Side-chain substitutions in a minibinder against a DUF6922 protein

The starting design is a 94-residue helical minibinder that sits against a mostly helical surface of a DUF6922 domain-containing protein from the Patescibacteria group. Every structure and effect on binding here comes from computational prediction, not measurement.

Target: MKIPKSLHRYFWDVNVKKLDPKEKPYFVISRLLDKGNEKAVRWIKDNYRQEQIKDTFRNIMDFSEKTGRFWSLILKIPEEEVKCLQPFYLKMRKTHWPY

Starting design: PEEKKRELYERLRRLLDRVLKIAAESGSGKLSKEEEREFDRELEEIFEAMDKVPGANPFVVLMDFFMEEPKNEDEAKAKKHIRKLIYKFLFENN

Here is the predicted structure of the unmutated complex.
Amino acid sequence: MKIPKSLHRYFWDVNVKKLDPKEKPYFVISRLLDKGNEKAVRWIKDNYRQEQIKDTFRNIMDFSEKTGRFWSLILKIPEEEVKCLQPFYLKMRKTHWPY
Amino acid sequence: PEEKKRELYERLRRLLDRVLKIAAESGSGKLSKEEEREFDRELEEIFEAMDKVPGANPFVVLMDFFMEEPKNEDEAKAKKHIRKLIYKFLFENN
Repeated sequence: MKIPKSLHRYFWDVNVKKLDPKEKPYFVISRLLDKGNEKAVRWIKDNYRQEQIKDTFRNIMDFSEKTGRFWSLILKIPEEEVKCLQPFYLKMRKTHWPY
Repeated sequence: PEEKKRELYERLRRLLDRVLKIAAESGSGKLSKEEEREFDRELEEIFEAMDKVPGANPFVVLMDFFMEEPKNEDEAKAKKHIRKLIYKFLFENN
């Protein structure tokens, strides 16, 4: 399994030639679902099991609330399973505590 | 480049709003098969155009569209149908 050259632009901060998508599935999936285009999304679907894709949302908190809600809706992931949408993590991202 | 991105975002949003209105007014909450094919074609064109513009991300527009509350039950049914069409576009084409 090899990341297509057309998707390399989404991995600007690493050496994509040394990036093994089988060894770092959460990083690859989260980057492409957060930053990629429709071809990135289709490549993810074709190269990972659906449960691996859903597990990314269960384990990675570094999605925006909007991104997490969108993919929860599209992929039918229960929101209580989406890590970035849990109240604890949403609160940790805010710089101010409401009174 | 910022203006080009704005124009493409508006183009995608207008497409989503137009199909929402059509489906909501249809009585069934659904597009016809011909309307679905046209929607898929227009989505593909817009997504391809955005891919040529640095920083353009069509999922920003989709996220905004789906997070808006439907105005009534007809819109809610239509949005549910559009969600299925977006899923098919993303995952069932090639």

The binder's third helix surrounds target Phe70 with Phe59, Leu62, Met63 and Phe66. Its fourth lays Tyr87, Leu90 and Phe91 across target Val41, Trp71, Ile74 and Leu75, while its second rests Phe47 on target Glu38. Substitutions always refer to the binder, and each mutant is built on, and compared with, the best design so far.

The first mutant, Met63Lys, Met67Leu and Lys79Phe, is predicted to bind far more tightly. Lys63 keeps methionine's contacts with target Lys66, Thr67 and Phe70, and adds hydrogen bonds to Thr67 and the Asp34 backbone. Leu67 keeps the same neighbors, Phe79 makes no lasting contact, and binder Asn57 gains hydrogen bonds to the target backbone. Lysine's greasy stem and charged tip plausibly explain the gain, though it is not tested alone. All three substitutions carry forward.

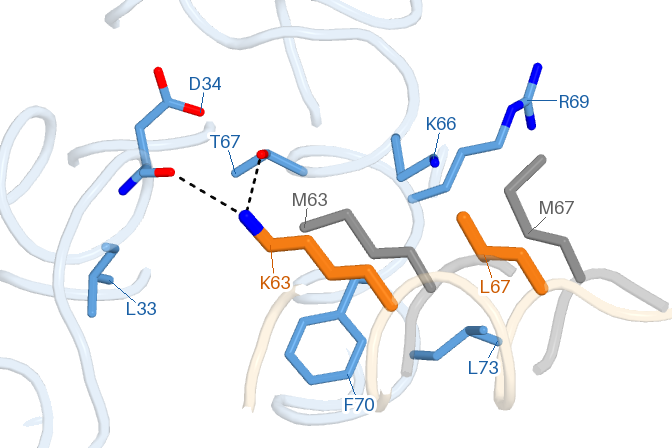
Met63Lys and Met67Leu, with old side chains gray and new ones orange, near target Asp34, Lys66, Thr67 and Phe70 in blue. In every panel, a dashed line is a polar contact in that particular model; only those that persist from model to model count as bonds in the text.

With Phe66Arg and Tyr87Trp, the design is predicted to bind much worse. Arg66 gives up the contact with target Phe70, while Trp87 leans on target Ile74, which tyrosine only grazes. Trading a ring for a charge probably suits this nonpolar patch poorly.

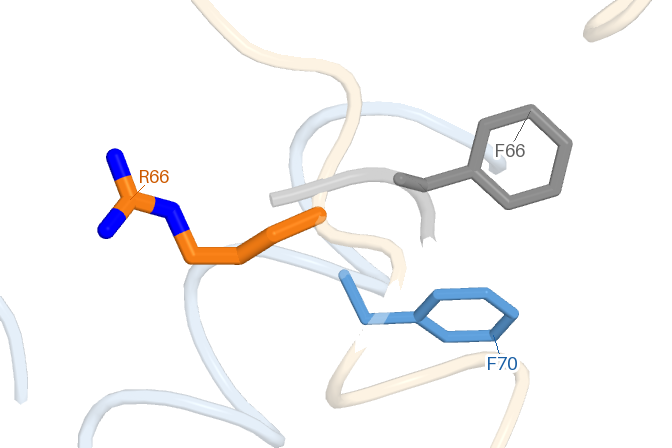
Phe66Arg beside target Phe70.

Arg37Glu, Asn57Phe and Asp64Tyr give a mutant predicted to bind far more weakly. In the binder's loop, Phe57 touches target Lys35 but cannot reproduce asparagine's hydrogen bonds to the Lys35 and Gly36 backbone. Tyr64 reduces a salt bridge with target Lys66 to simple contact, and position 37 has no steady partner either way. The lost polar pairings are the likely cost.

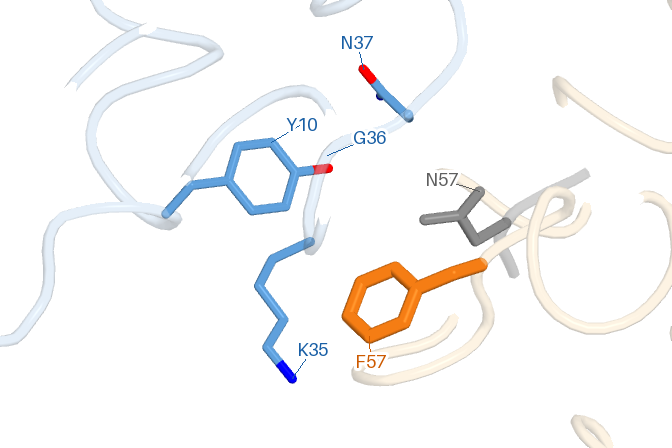
Asn57Phe near target Lys35, Gly36 and Asn37.

The Phe91Ile and Asn94Leu mutant is predicted to bind worse. The smaller Ile91 stays with target Lys45 but no longer reaches Val41, Trp71 or Leu75. Leu94, at the binder's end, picks up target Arg42, apparently too little to compensate.

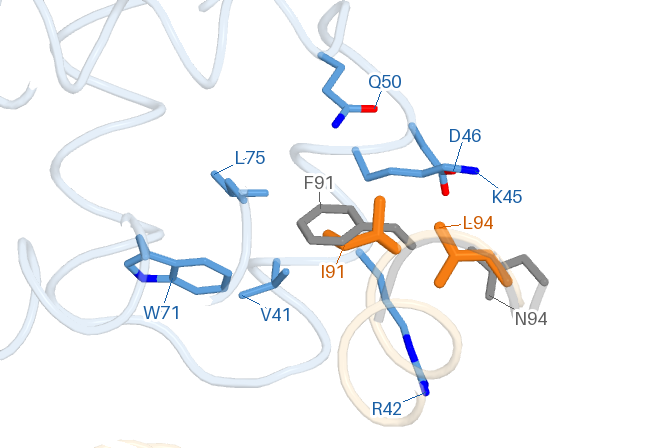
Phe91Ile and Asn94Leu with target Val41, Arg42, Lys45, Trp71 and Leu75.

Combining Leu67Tyr with Phe89Gln yields a design predicted to bind better. On the third helix, Tyr67 retains contact with target Lys66 and Arg69 and adds a hydrogen bond to Glu65, which a leucine side chain cannot make. Binder Glu69 also gains a salt bridge to target Arg69. Gln89 keeps only the backbone hydrogen bond to target Arg42. The new polar contacts may be responsible, and this mutant becomes the best design so far.

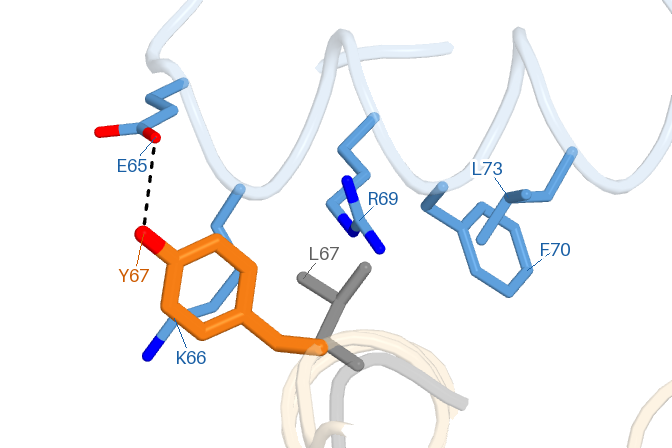
Leu67Tyr alongside target Glu65, Lys66 and Arg69.

Next, the Leu62Tyr and Tyr87Arg mutant is predicted to bind more weakly. Position 62 still meets target Phe70. Tyr87, which by now hydrogen-bonds to target Gln50 and covers Ile74 and Leu75, gives way to an arginine that engages only Ile74. A new hydrogen bond to that residue's backbone seems not to repay the loss.

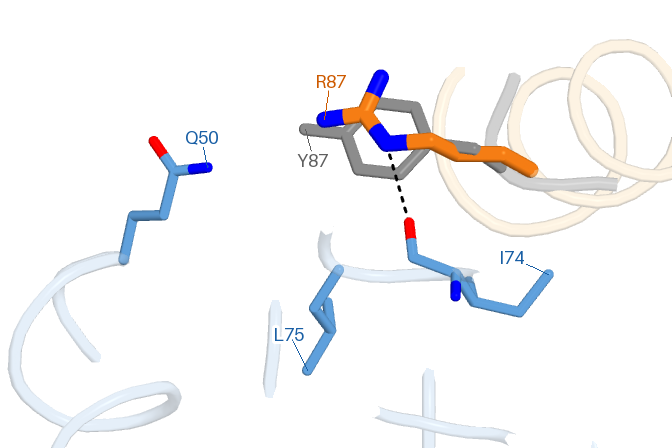
Tyr87Arg near target Gln50, Ile74 and Leu75.

A mutant carrying Asp51Gln, Asn57Glu and Lys63Leu is predicted to bind far worse. It cannot be placed reliably on the target, so its contacts are unknown. Neither glutamate nor leucine can donate the side-chain hydrogen bonds that binder Asn57 and Lys63 offer the target backbone, which may contribute.

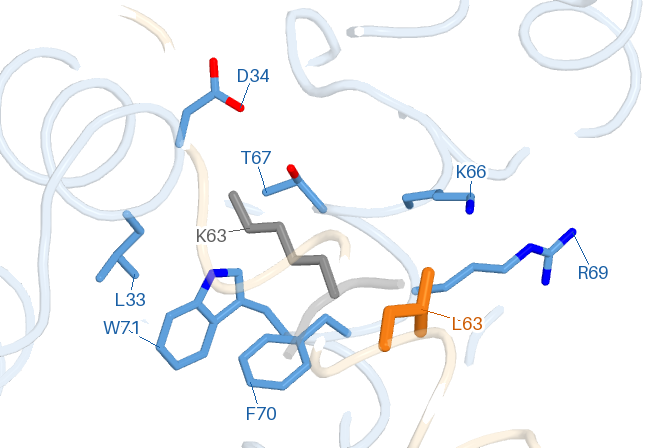
Lys63Leu with target Asp34, Thr67 and Phe70.

With Lys63Arg, Tyr67Arg and Glu69Arg, the design is predicted to bind about as well as before, and the substitutions are not kept. Arg63 preserves lysine's packing without its hydrogen bonds, Arg67 loses target Glu65 and sits near the like charge of target Lys66, and position 69 loses its salt bridge. New contacts from binder Phe66, Phe79 and Arg83 around target Leu73 and Ile74 may offset this.

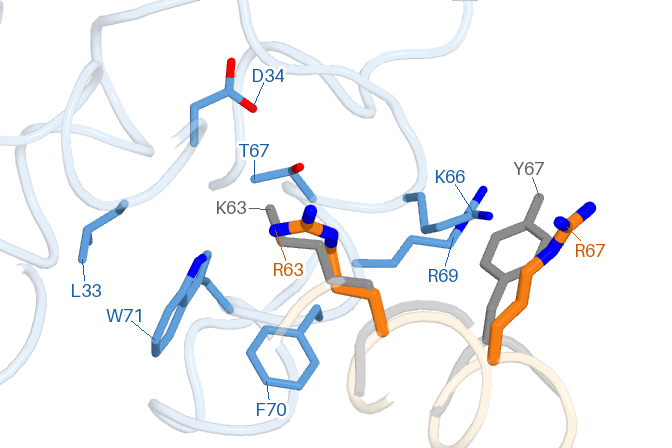
Lys63Arg and Tyr67Arg among target Asp34, Lys66, Arg69 and Phe70.

Phe47Ala plus Tyr87Met makes a mutant predicted to bind much more weakly. Alanine scarcely reaches target Glu38, where the phenyl ring rests, and Met87 holds target Ile74 but not Gln50 or Leu75. Binder Glu44 also loses its salt bridge to target Arg42. Shedding two broad rings probably leaves too little surface in contact.

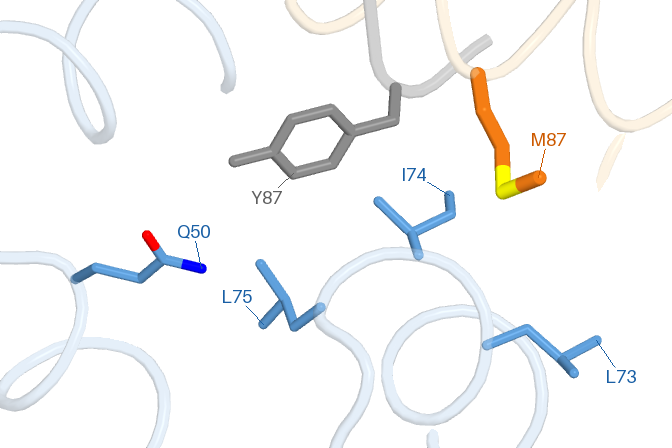
Tyr87Met beside target Gln50, Ile74 and Leu75.

The combination of Lys63Leu, Arg83Met and Leu90Phe is predicted to bind far worse. Leu63 has lysine's packing partners but none of its hydrogen bonds. On the fourth helix, Met83 adds contact with target Phe70, while Phe90 loses target Trp71. Extra hydrophobic surface does not appear to be enough here.

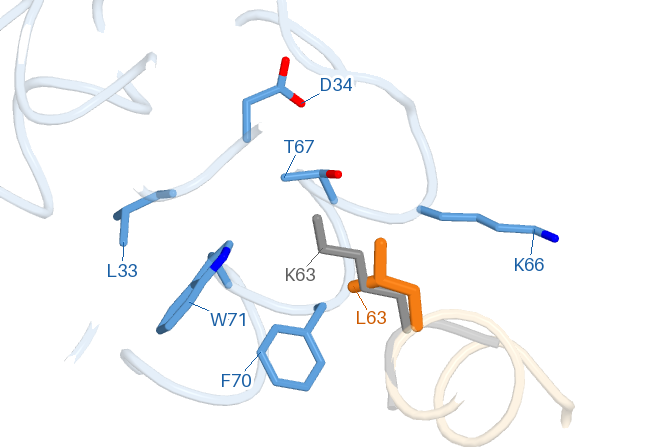
Lys63Leu near target Asp34, Lys66, Thr67 and Phe70.

Given Asn57Tyr and Lys63Met, the binder is predicted to bind much more weakly. Tyr57 swaps hydrogen bonds to the backbone of target Lys35 and Gly36 for one to that of Asp34. Position 63 returns to its starting residue and loses its own bonds to target Asp34 and Thr67, again suggesting that filling this space is only part of its job.

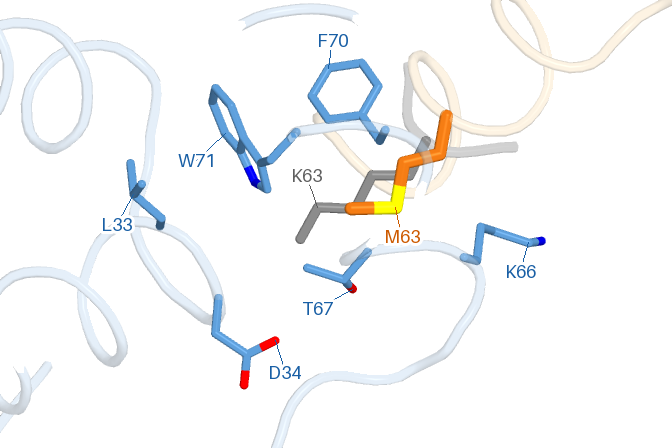
Lys63Met with target Asp34, Thr67 and Phe70.

The Lys63Glu and Asp64Trp mutant is predicted to bind far worse. Glu63 still hydrogen-bonds to target Thr67 but not to the Asp34 backbone, whose carbonyl oxygen would be a poor partner for a negative charge. Trp64 forfeits the salt bridge to target Lys66 and finds no stable replacement.

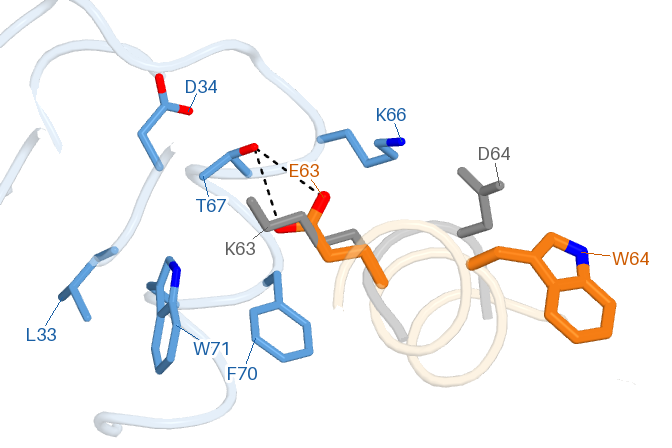
Lys63Glu and Asp64Trp near target Asp34, Lys66 and Thr67.

Phe47Arg, Asp51Tyr and Leu62Tyr produce a design predicted to bind worse. On the second helix, Arg47 forms a salt bridge with target Glu38, and Tyr51 leaves target Lys39 to hydrogen-bond to the same glutamate. Tyr62 stays on target Phe70. However, Arg47 lies near the positive target Arg42, which loses its pairing with binder Glu44, and that may outweigh the gains.

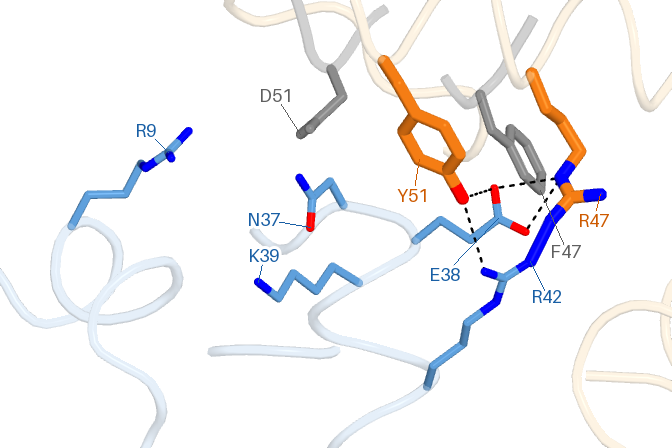
Phe47Arg and Asp51Tyr around target Glu38, Lys39 and Arg42.

Trimmed by Asp51Ala and Tyr87Ala, the design is predicted to bind more weakly. Ala51 only brushes target Lys39, which aspartate lies against, and Ala87 keeps target Ile74 while losing Gln50 and Leu75. A methyl group is presumably too short to span that patch.

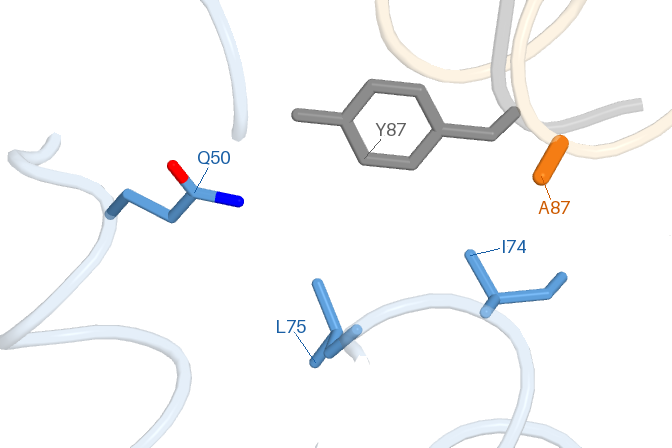
Tyr87Ala with target Gln50, Ile74 and Leu75.

Pairing Asn57Phe with Lys63Gln gives a mutant predicted to bind far worse. Phe57 lies against target Tyr10 and Lys35 without asparagine's hydrogen bonds. The neutral Gln63 bonds to target Thr67 but not Asp34. Both positions thus release the target backbone, a likely reason for the drop.

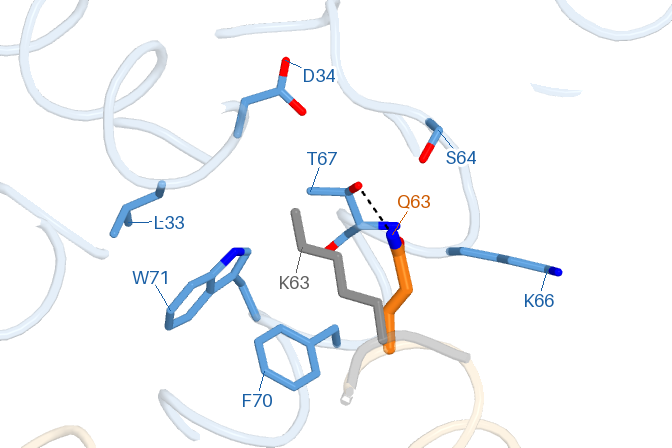
Lys63Gln beside target Asp34, Lys66, Thr67 and Phe70.

The Leu62Ile and Lys63Gly mutant is predicted to bind much more weakly. No dependable arrangement of the complex emerges, so new contacts cannot explain it. Both original residues touch target Phe70; glycine removes one side chain entirely and may also loosen the helix.

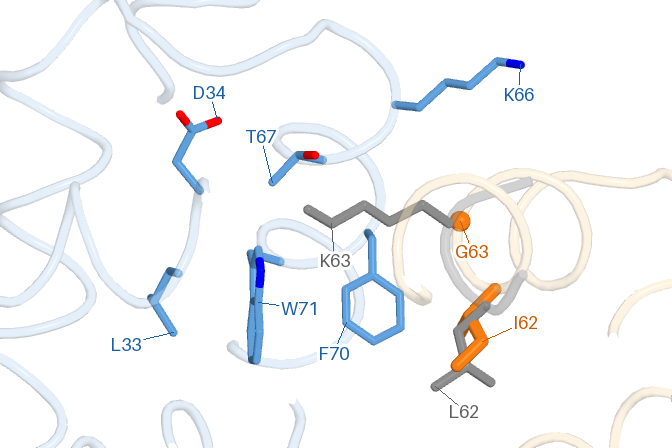
Leu62Ile and Lys63Gly near target Asp34, Thr67 and Phe70.

The best design overall carries Met63Lys, Met67Tyr, Lys79Phe and Phe89Gln. It is predicted to bind far more tightly than the start, with a confidently modelled interface.

Final design: PEEKKRELYERLRRLLDRVLKIAAESGSGKLSKEEEREFDRELEEIFEAMDKVPGANPFVVLKDFFYEEPKNEDEAKAFKHIRKLIYKQLFENN

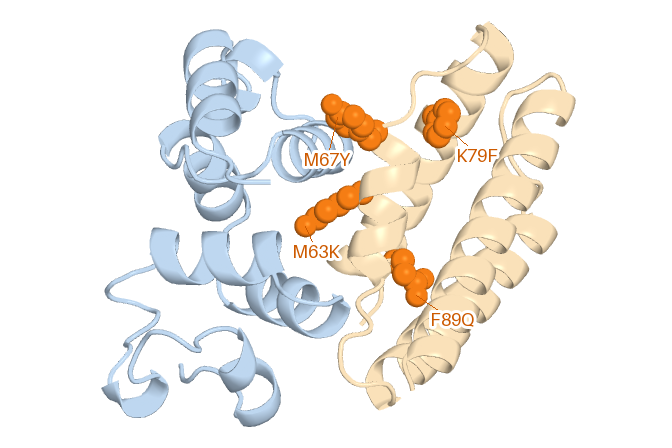
The final complex, with the target pale blue, the binder pale orange and side chains that differ from the start as orange spheres.

Since no substitution is tested alone, what this target wants at each position is an inference. The predictions favor a nonpolar center, with binder Phe59, Leu62 and Phe66 around target Phe70, Leu90 and Phe91 against target Val41 and Trp71, and Tyr87 spanning target Gln50, Ile74 and Leu75. At binder position 63 they favor a long, positive side chain: lysine, or possibly arginine.

Around that center, they favor binder Asn57 bonding to the target's loop backbone, Asp64 paired with target Lys66, Phe47 on target Glu38 and, less clearly, Tyr67 reaching target Glu65. They argue against neutral or acidic residues at 63, bulky rings at 57 and 64, and trading the rings at 47, 66, 87 and 91 for smaller or charged side chains.